Biochemist: The target is a PKD domain-containing protein from Nonomuraea zeae, possibly just one domain of it: MCIRERISILAIDLSAGPGQSDAAGCYMPPVHFQTSVESSRQGVWVSYAWLVDGKSVSSGRSWVPEDEYTAFVTSGQYMLKAGHHTVTLRVTSPSATSKSLSFDVCALETW

The starting design is a 63-residue minibinder: QPPEPLGAFRYRRNGRHYEQTIYSDGTNLVREVDPNAPPPYKRISLEEAYELHDAIEKARRRR

Predicted structure:
């Protein structure tokens, strides 16, 4: 039973560079992330930070409209090195919660 | 003031050739290019691209 505001983070969607959909199951850089944050209340600011591999890469606020229960949250584009990565959206207000996504970035063959 | 291109590097994947340009606001644009296209204006190595991106992100986090 809850008497306080509830915040939930939906699945984080990853968008990647061209040439994606390979047999290796990795993403081509740059990557960017987006999700929706659901709020039990309308007309509130959601404060958040994006973390990549435990480091904050950006922060901001997203508005939950007075006639909605959802705020859209997007990140910048990130040129990540090849290998395994984890992105986390950390919401700090109106309630504290977080959600993570792990993924692999493809190596780039330069010419 | 509009973002400015700071450097570009090239890579290939699945037989296609791409050029990625890093801008001063941290955005990256990727376009497919002809393998024989002349080099981009400010060509950088992949290692330089990672260093440039890291520097841009650090500057954007400062107040």
């Amino acid at each position: 039973m809850c008497i306080r505001e509830r915040i939930s983070i939906l699945a984080i969607d990853l968008s990647a560079g061209p040439g994606q959909s390979d047999a290796a199951g990795c993403y081509m850089p740059p990557v960017h992330f987006q999700t929706s944050v659901e709020s039990s209340r309308q007309g509130v600011w959601v404060s958040y930070a994006w973390l990549v591999d435990g480091k904050s890469v950006s922060s901001g606020r997203s508005w939950v409209p007075e006639d909605e229960y959802t705020a859209f949250v997007t990140s910048g584009q990130y040129m990540l090195k090849a290998g395994h990565h984890t992105v986390t959206l950390r919401v700090t207000s109106p309630s504290a919660t977080s959600k993570s996504l792990s993924f692999d970035v493809c190596a780039l063959e330069t010419w | 003031q509009p973002p400015e291109p700071l450097g570009a590097f090239r890579y290939r994947r699945n037989g296609r050739h791409y050029e990625q340009t890093i801008y001063s606001d941290g955005t990256n644009l990727v376009r497919e290019v002809d393998p024989n296209a002349p080099p981009p204006y400010k060509r950088i190595s992949l290692e330089e691209a990672y260093e440039l991106h890291d520097a841009i992100e650090k500057a954007r986090r400062r107040r």

How does it sit?

Structural biologist: Every structure here is a prediction, and every binding outcome is inferred from those structures, never measured. The binder lies mostly against target loops. Its first strand pairs backbone to backbone with target Glu109 and Trp111, its second and third strands reach target Pro18 and Pro30, and its helix runs past target Tyr78, Met79 and Lys81. Each step is compared with the reference, the best design so far.

Biochemist: The first edit is Y11A. Binder Tyr11, in the first strand, rests against target Met28 and Leu108, and its backbone bonds to Trp111. What is the expected binding outcome?

Structural biologist: Probably unchanged binding, so the reference stays. Ala11 keeps only the Leu108 contact, and neighboring backbone pairing loosens. New contacts may compensate: binder Tyr18 reaches target Met28, binder Asn14 bonds to target Asp22, and binder Gln20 bonds to the backbone of target Pro29.

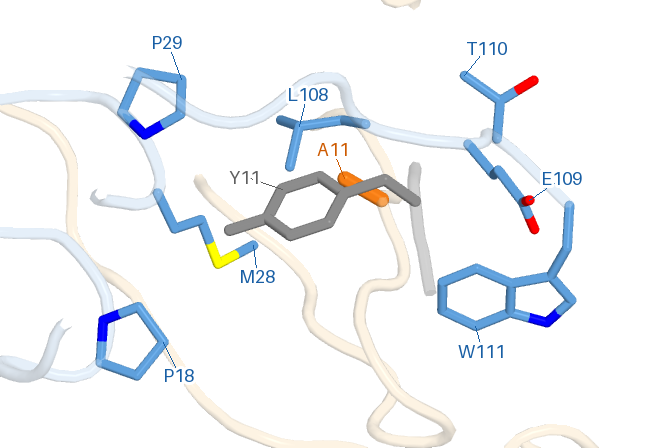
Y11A near target Met28, Leu108 and Trp111, with the old side chain gray, the new one orange and target residues blue. In every panel, a dashed line is a polar contact in that particular model; a bond that most other predictions lack is treated as absent in the text.

Biochemist: Next come Q20M and V30T together. Binder Gln20, in the second strand, grazes target Pro29, Pro30 and Met79; binder Val30, in the third, touches target Pro18. Would I regret ordering this?

Structural biologist: No, predicted binding improves, and this becomes the reference. Met20 settles against target Pro30 and Met79, while Thr30 keeps the Pro18 contact. Binder Tyr11 and His53 gain hydrogen bonds to the target backbone at Pro18 and Gln77, respectively. Methionine plausibly suits that greasy patch, but neither edit can be credited alone.

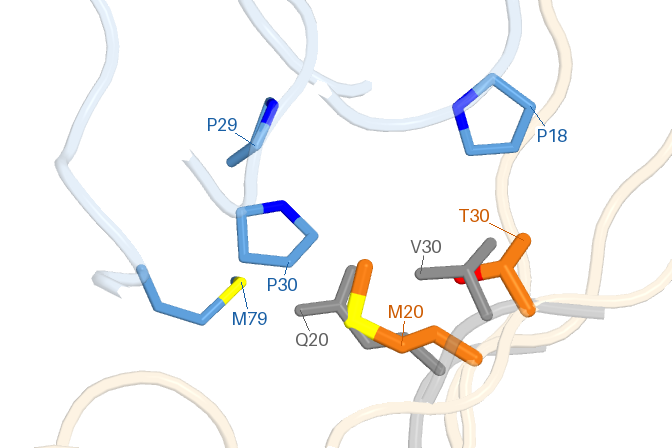
Q20M and V30T with target Pro18, Pro29, Pro30 and Met79.

Biochemist: Binder Arg12, in the first strand, pairs backbones with target Glu109, forms a salt bridge to it, and leans on it and Trp111. Is R12Q predicted to strengthen or weaken binding?

Structural biologist: Neither; predicted binding stays about the same, and the edit is dropped. Gln12 loses the side-chain contacts but retains the backbone pairing, which suggests the salt bridge adds little.

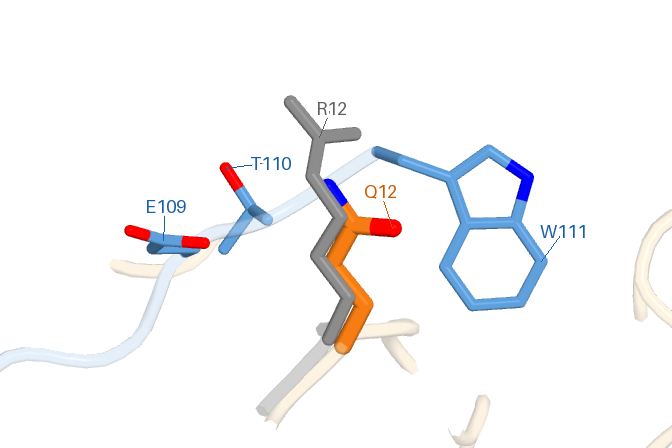
R12Q beside target Glu109 and Trp111.

Biochemist: Is R12K, at that same position, predicted to improve on the reference?

Structural biologist: No, they come out roughly equal, so Arg12 stays. Lysine reproduces the pairing, packing and salt bridge. With or without the charge, the backbone bond survives, and it is probably what matters here.

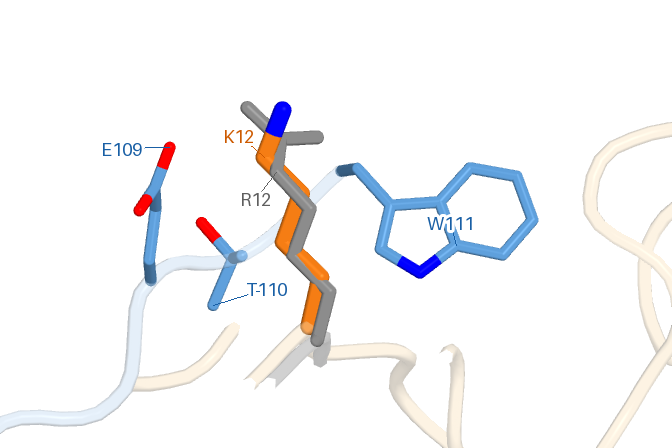
R12K beside target Glu109 and Trp111.

Biochemist: Now R10I with N28R. Binder Arg10, in the first strand, pairs with and lies against target Trp111. Binder Asn28, in the third, touches target Pro30 and hydrogen-bonds to Gln77. What do you expect?

Structural biologist: Probably much diminished binding, so both are discarded. Ile10 still touches target Trp111 and Arg28 still touches Pro30, but both positions lose their hydrogen bonds, and binder Tyr11 loses its bond to Trp111. Disturbed backbone bonding is a likely cause, though either edit could be responsible.

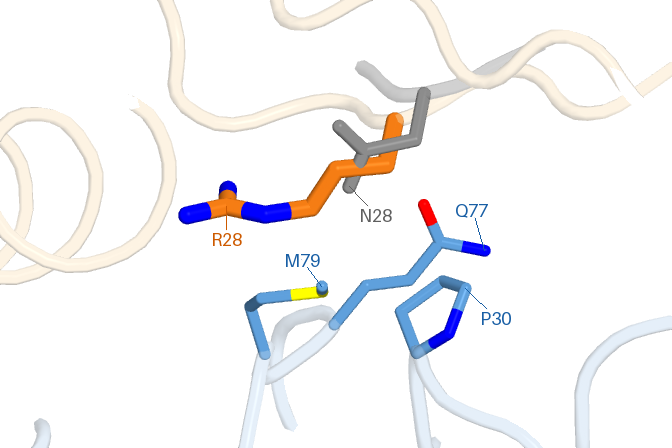
N28R near target Pro30, Gln77 and Met79.

Biochemist: Take R13N with M20R. Binder Arg13, in the first strand, bonds to the backbone of target Gly19 and lies along Met28 and Cys106; binder Met20 covers target Pro30 and Met79. Would I regret this pair?

Structural biologist: Probably; predicted binding gets worse, and neither is kept. Asn13 shifts to target Gly19 and Gln20, leaving Met28 and Cys106. Arg20 trades its packing for a bond to the backbone of target Pro29. Both give up nonpolar contact, which may be the cost, but their shares can't be separated.

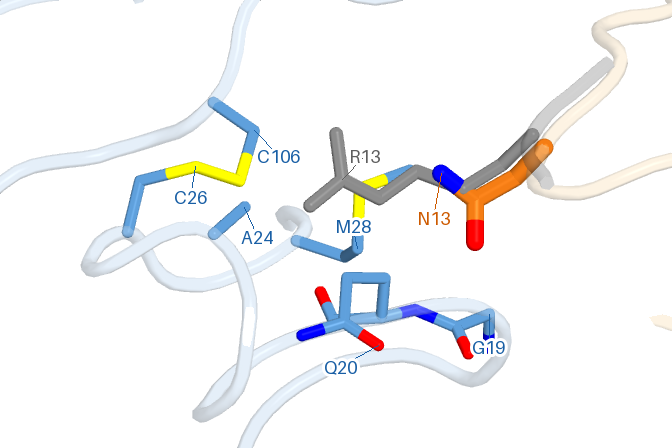
R13N near target Gly19, Gln20, Met28 and Cys106.

Biochemist: Y11A comes up again, on a reference where binder Tyr11 also bonds to the backbone of target Pro18. Is it predicted to strengthen or weaken binding?

Structural biologist: Predicted to weaken it, so Tyr11 stays. Ala11 again keeps only target Leu108, and binder Arg10 again loses its pairing with target Trp111. The difference may be that there is now a Pro18 bond to lose, and binder Met20 cannot offer the compensating hydrogen bond that glutamine did.

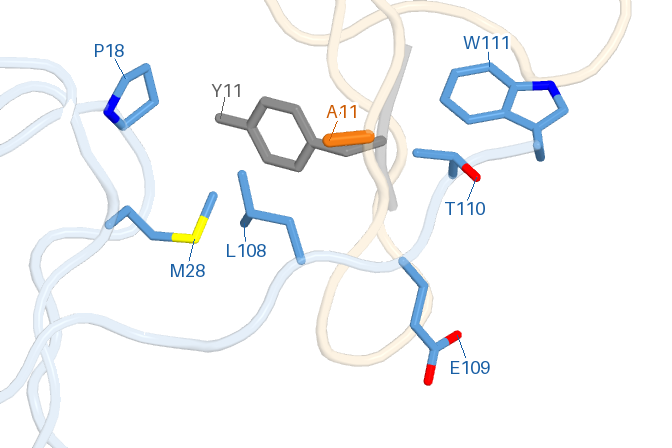
Y11A with target Pro18, Met28, Leu108 and Trp111.

Biochemist: On the helix, binder Tyr50 lies against target Met79 and Lys81. Do the predictions put Y50E ahead of the reference?

Structural biologist: No, far behind, and it is dropped. Glu50 forms a salt bridge with target Lys81 but abandons Met79, while binder Tyr11 and His53 lose their bonds to target Pro18 and Gln77. An exposed charge pair seems a poor substitute for a ring covering nonpolar surface.

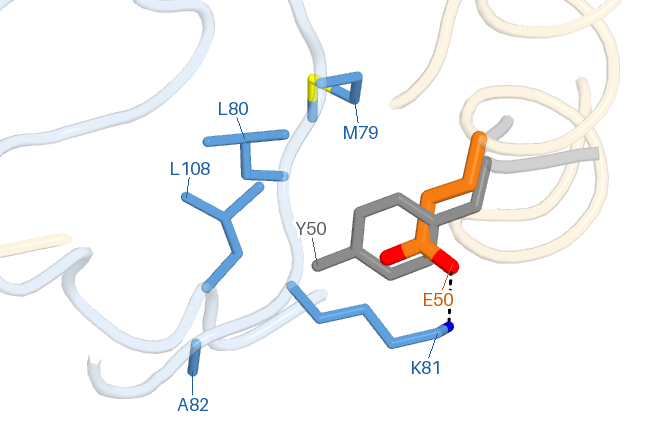
Y50E near target Met79 and Lys81.

Biochemist: What is the expected outcome of Y11L, replacing the binder ring that reaches target Pro18, Met28 and Leu108?

Structural biologist: Probably diminished binding; the reference stands. Leu11 retains target Leu108 and the backbone bond to Trp111, but misses Met28 and cannot bond to Pro18. In this reference, the position seems to need tyrosine's reach and hydroxyl as well as hydrophobicity.

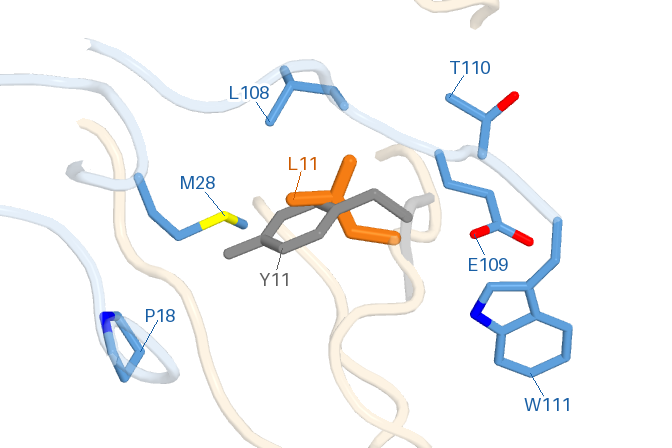
Y11L with target Pro18, Met28, Leu108 and Trp111.

Biochemist: Y50D puts a shorter acid where the binder's ring meets target Met79 and Lys81. Would I regret ordering it?

Structural biologist: Probably; binding is predicted to worsen, so Tyr50 stays. Asp50 touches target Met79 and bonds to its backbone, but loses Lys81, and binder Asn28 and His53 each give up a bond to target Gln77. Neither acid appears to replace the ring's broad coverage.

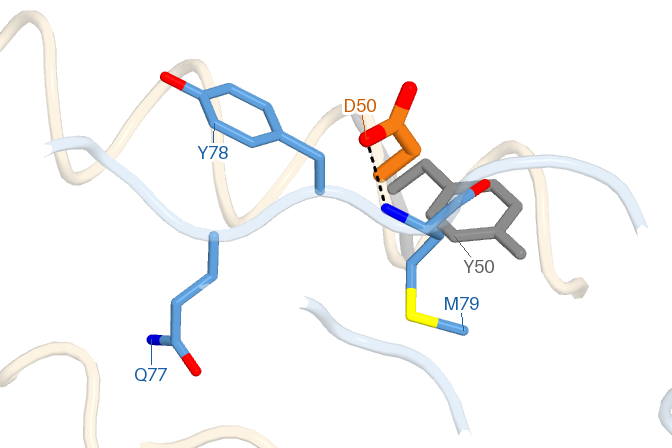
Y50D near target Gln77, Tyr78 and Met79, with the old binder laid onto the new pose.

Biochemist: Further along the helix, binder Glu57 only brushes target Gln77 and Tyr78. Which way is E57M predicted to move binding?

Structural biologist: It is predicted to strengthen it, giving a new reference. Met57 rests on target Tyr78, and binder Arg61 bonds to the backbone of target Ser56. A flexible nonpolar chain probably suits the aromatic ring better than a carboxylate does.

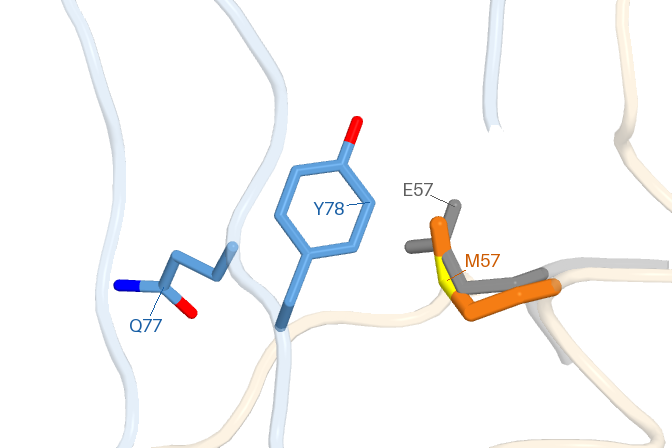
E57M beside target Gln77 and Tyr78.

Biochemist: Binder Tyr18, in the second strand, covers target Pro18 and Gly19. Is Y18K a predicted improvement?

Structural biologist: No, a large step backward, and it is discarded. Lys18 hardly reaches that loop, and binder Tyr11 and Arg13 also lose contacts with it. A flat ring probably fits against proline and glycine in a way a flexible, charged chain cannot.

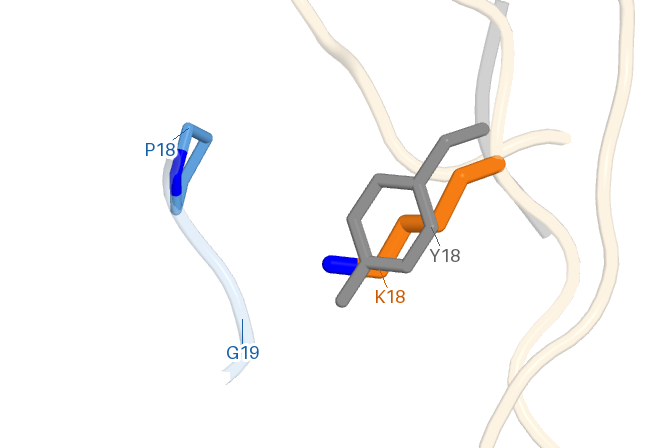
Y18K near target Pro18 and Gly19.

Biochemist: And what is expected of Y18A, which trims that same ring to a methyl group?

Structural biologist: Probably much diminished binding, so Tyr18 stays. Ala18 leaves target Pro18 and Gly19, and binder Tyr11 and Arg13 lose the same loop contacts. That points to the missing ring, more than lysine's charge, as the trouble.

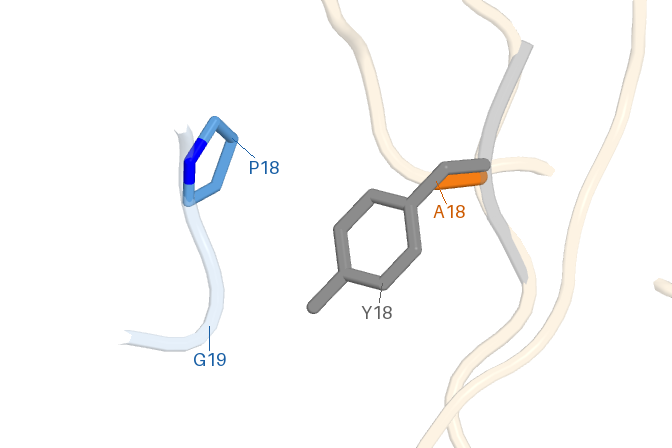
Y18A near target Pro18 and Gly19.

Biochemist: Binder Thr27, in the third strand, just skims target Gln77. Would I regret T27S?

Structural biologist: Not really; predicted binding is unchanged, and the edit isn't carried forward. Ser27 makes no consistent contact, and binder Asn28 slips off target Pro30. Position 27 looks peripheral.

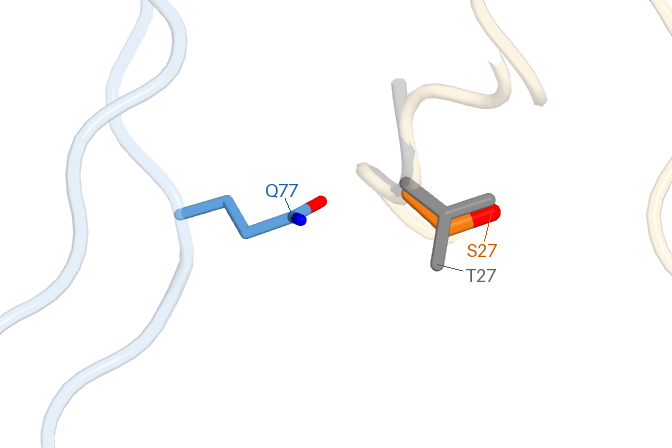
T27S near target Gln77.

Biochemist: Now Y50S with H53F, both on the helix. Binder Tyr50 covers target Met79 and Lys81; binder His53 touches target Tyr78 and Met79 and bonds to the latter's backbone. Stronger or weaker in the prediction?

Structural biologist: Predicted to be much weaker, so both are dropped. Ser50 touches and bonds to target Met79 but loses Lys81. Phe53 reaches target Pro30, Gln77 and Met79, without the hydrogen bond. Across the interface, binder Tyr18 lets go of target Pro18 and Gly19. This fits the other losses of Tyr50, but Phe53 may contribute too.

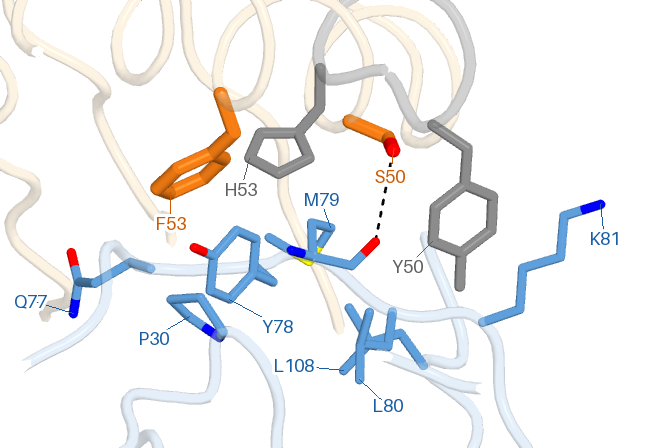
Y50S and H53F with target Pro30, Gln77, Tyr78, Met79 and Lys81.

Biochemist: Near the helix's end, binder Arg61 bonds to the backbone of target Ser56 and touches Val57. Is R61A predicted to beat the reference?

Structural biologist: No, roughly equal, so Arg61 stays. Ala61 makes only fleeting contact with either target residue, suggesting that this edge of the interface contributes little.

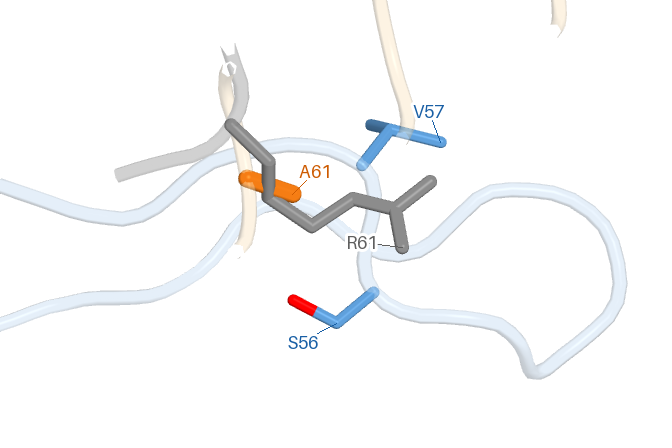
R61A near target Ser56 and Val57.

Biochemist: Back in the third strand, binder Asn28 touches target Pro30 while its backbone bonds to Gln77. What is the expected outcome of N28I?

Structural biologist: Probably improved binding, and it becomes the reference. Ile28 keeps both interactions, and binder Phe9 gains target Thr110, though binder His53 and Met57 leave target Tyr78 and His53 loses its Met79 bond. The contacts don't clearly explain the gain. Isoleucine favors strands and may suit the nonpolar proline better.

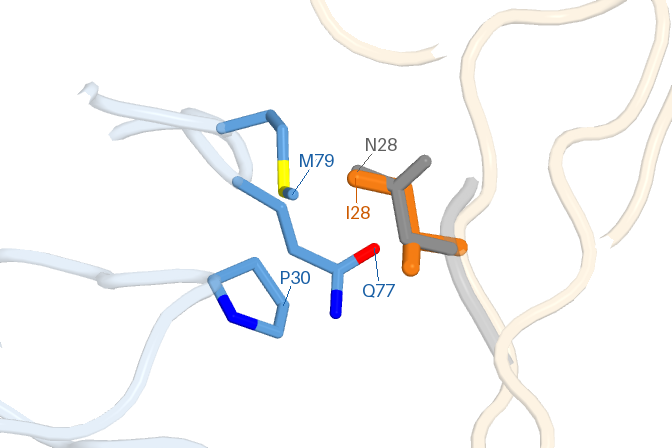
N28I near target Pro30, Gln77 and Met79.

Biochemist: Binder Leu46, early in the helix, sits against target Leu108 and Thr110. Is L46F an order I'd regret?

Structural biologist: Probably; predicted binding gets worse, so Leu46 stays. Phe46 keeps target Leu108 and reaches Met79 and Lys81, but leaves Thr110. The contacts alone don't account for the decline; perhaps the larger ring fits awkwardly.

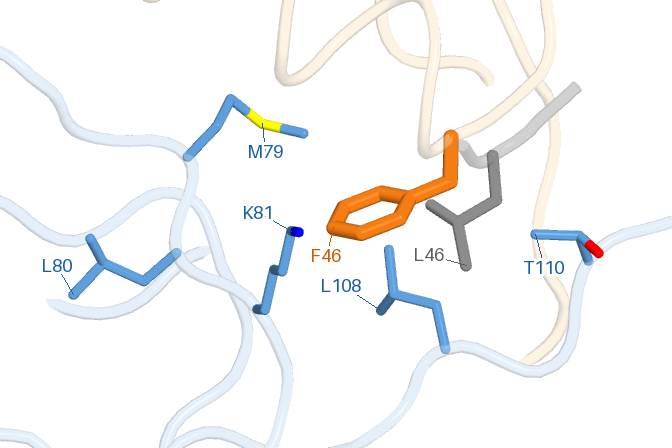
L46F with target Met79, Lys81, Leu108 and Thr110.

Biochemist: In this reference, binder His53 on the helix simply rests against target Met79. Is H53N predicted to strengthen or weaken binding?

Structural biologist: Predicted to strengthen it, and the edit is kept. Asn53 hydrogen-bonds to the target backbone at Gln77 and Met79 and fits against Tyr78 and Met79, while binder Met20 gains contact with target Pro30. A compact amide, able to both donate and accept hydrogen bonds, seems well matched to this exposed backbone.

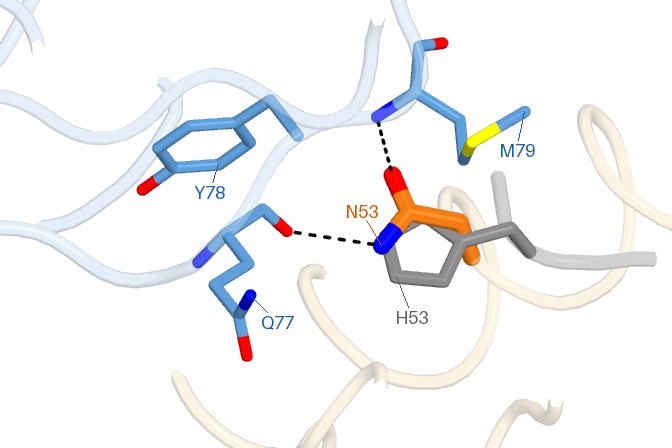
H53N beside target Gln77, Tyr78 and Met79.

Biochemist: Which design is best overall?

Structural biologist: That one, carrying Q20M, V30T, E57M, N28I and H53N. Its modelled interface is confident, and it is predicted to bind far better than the start. Its sequence is: QPPEPLGAFRYRRNGRHYEMTIYSDGTILTREVDPNAPPPYKRISLEEAYELNDAIMKARRRR

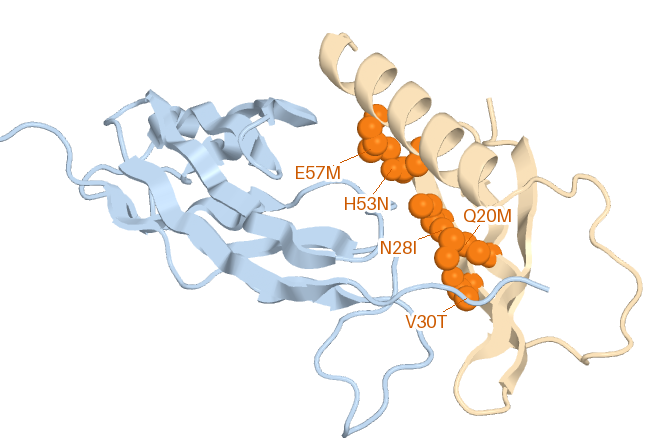
The whole final complex, target pale blue and binder pale orange, with side chains that differ from the start as orange spheres.

Biochemist: So what does this target want from a binder?

Structural biologist: The predictions favor a strand paired with target Glu109 and Trp111, flanked by well-fitted rings: binder Tyr11 reaching target Pro18, Met28 and Leu108, binder Tyr18 over target Pro18 and Gly19, and binder Tyr50 across target Met79 and Lys81. Around target Pro30, Tyr78 and Met79, they favor nonpolar side chains at binder positions 28 and 57, and probably 20, with a small amide at 53 to meet the target backbone. Binder positions 12, 27 and 61 tolerate the changes tried.

They argue against shrinking those tyrosines or swapping them for charges, even to gain a salt bridge, and against enlarging binder Leu46 to phenylalanine. Less certainly, since those edits came in pairs, they disfavor arginine at binder positions 20 and 28, beside the target's nonpolar Pro30.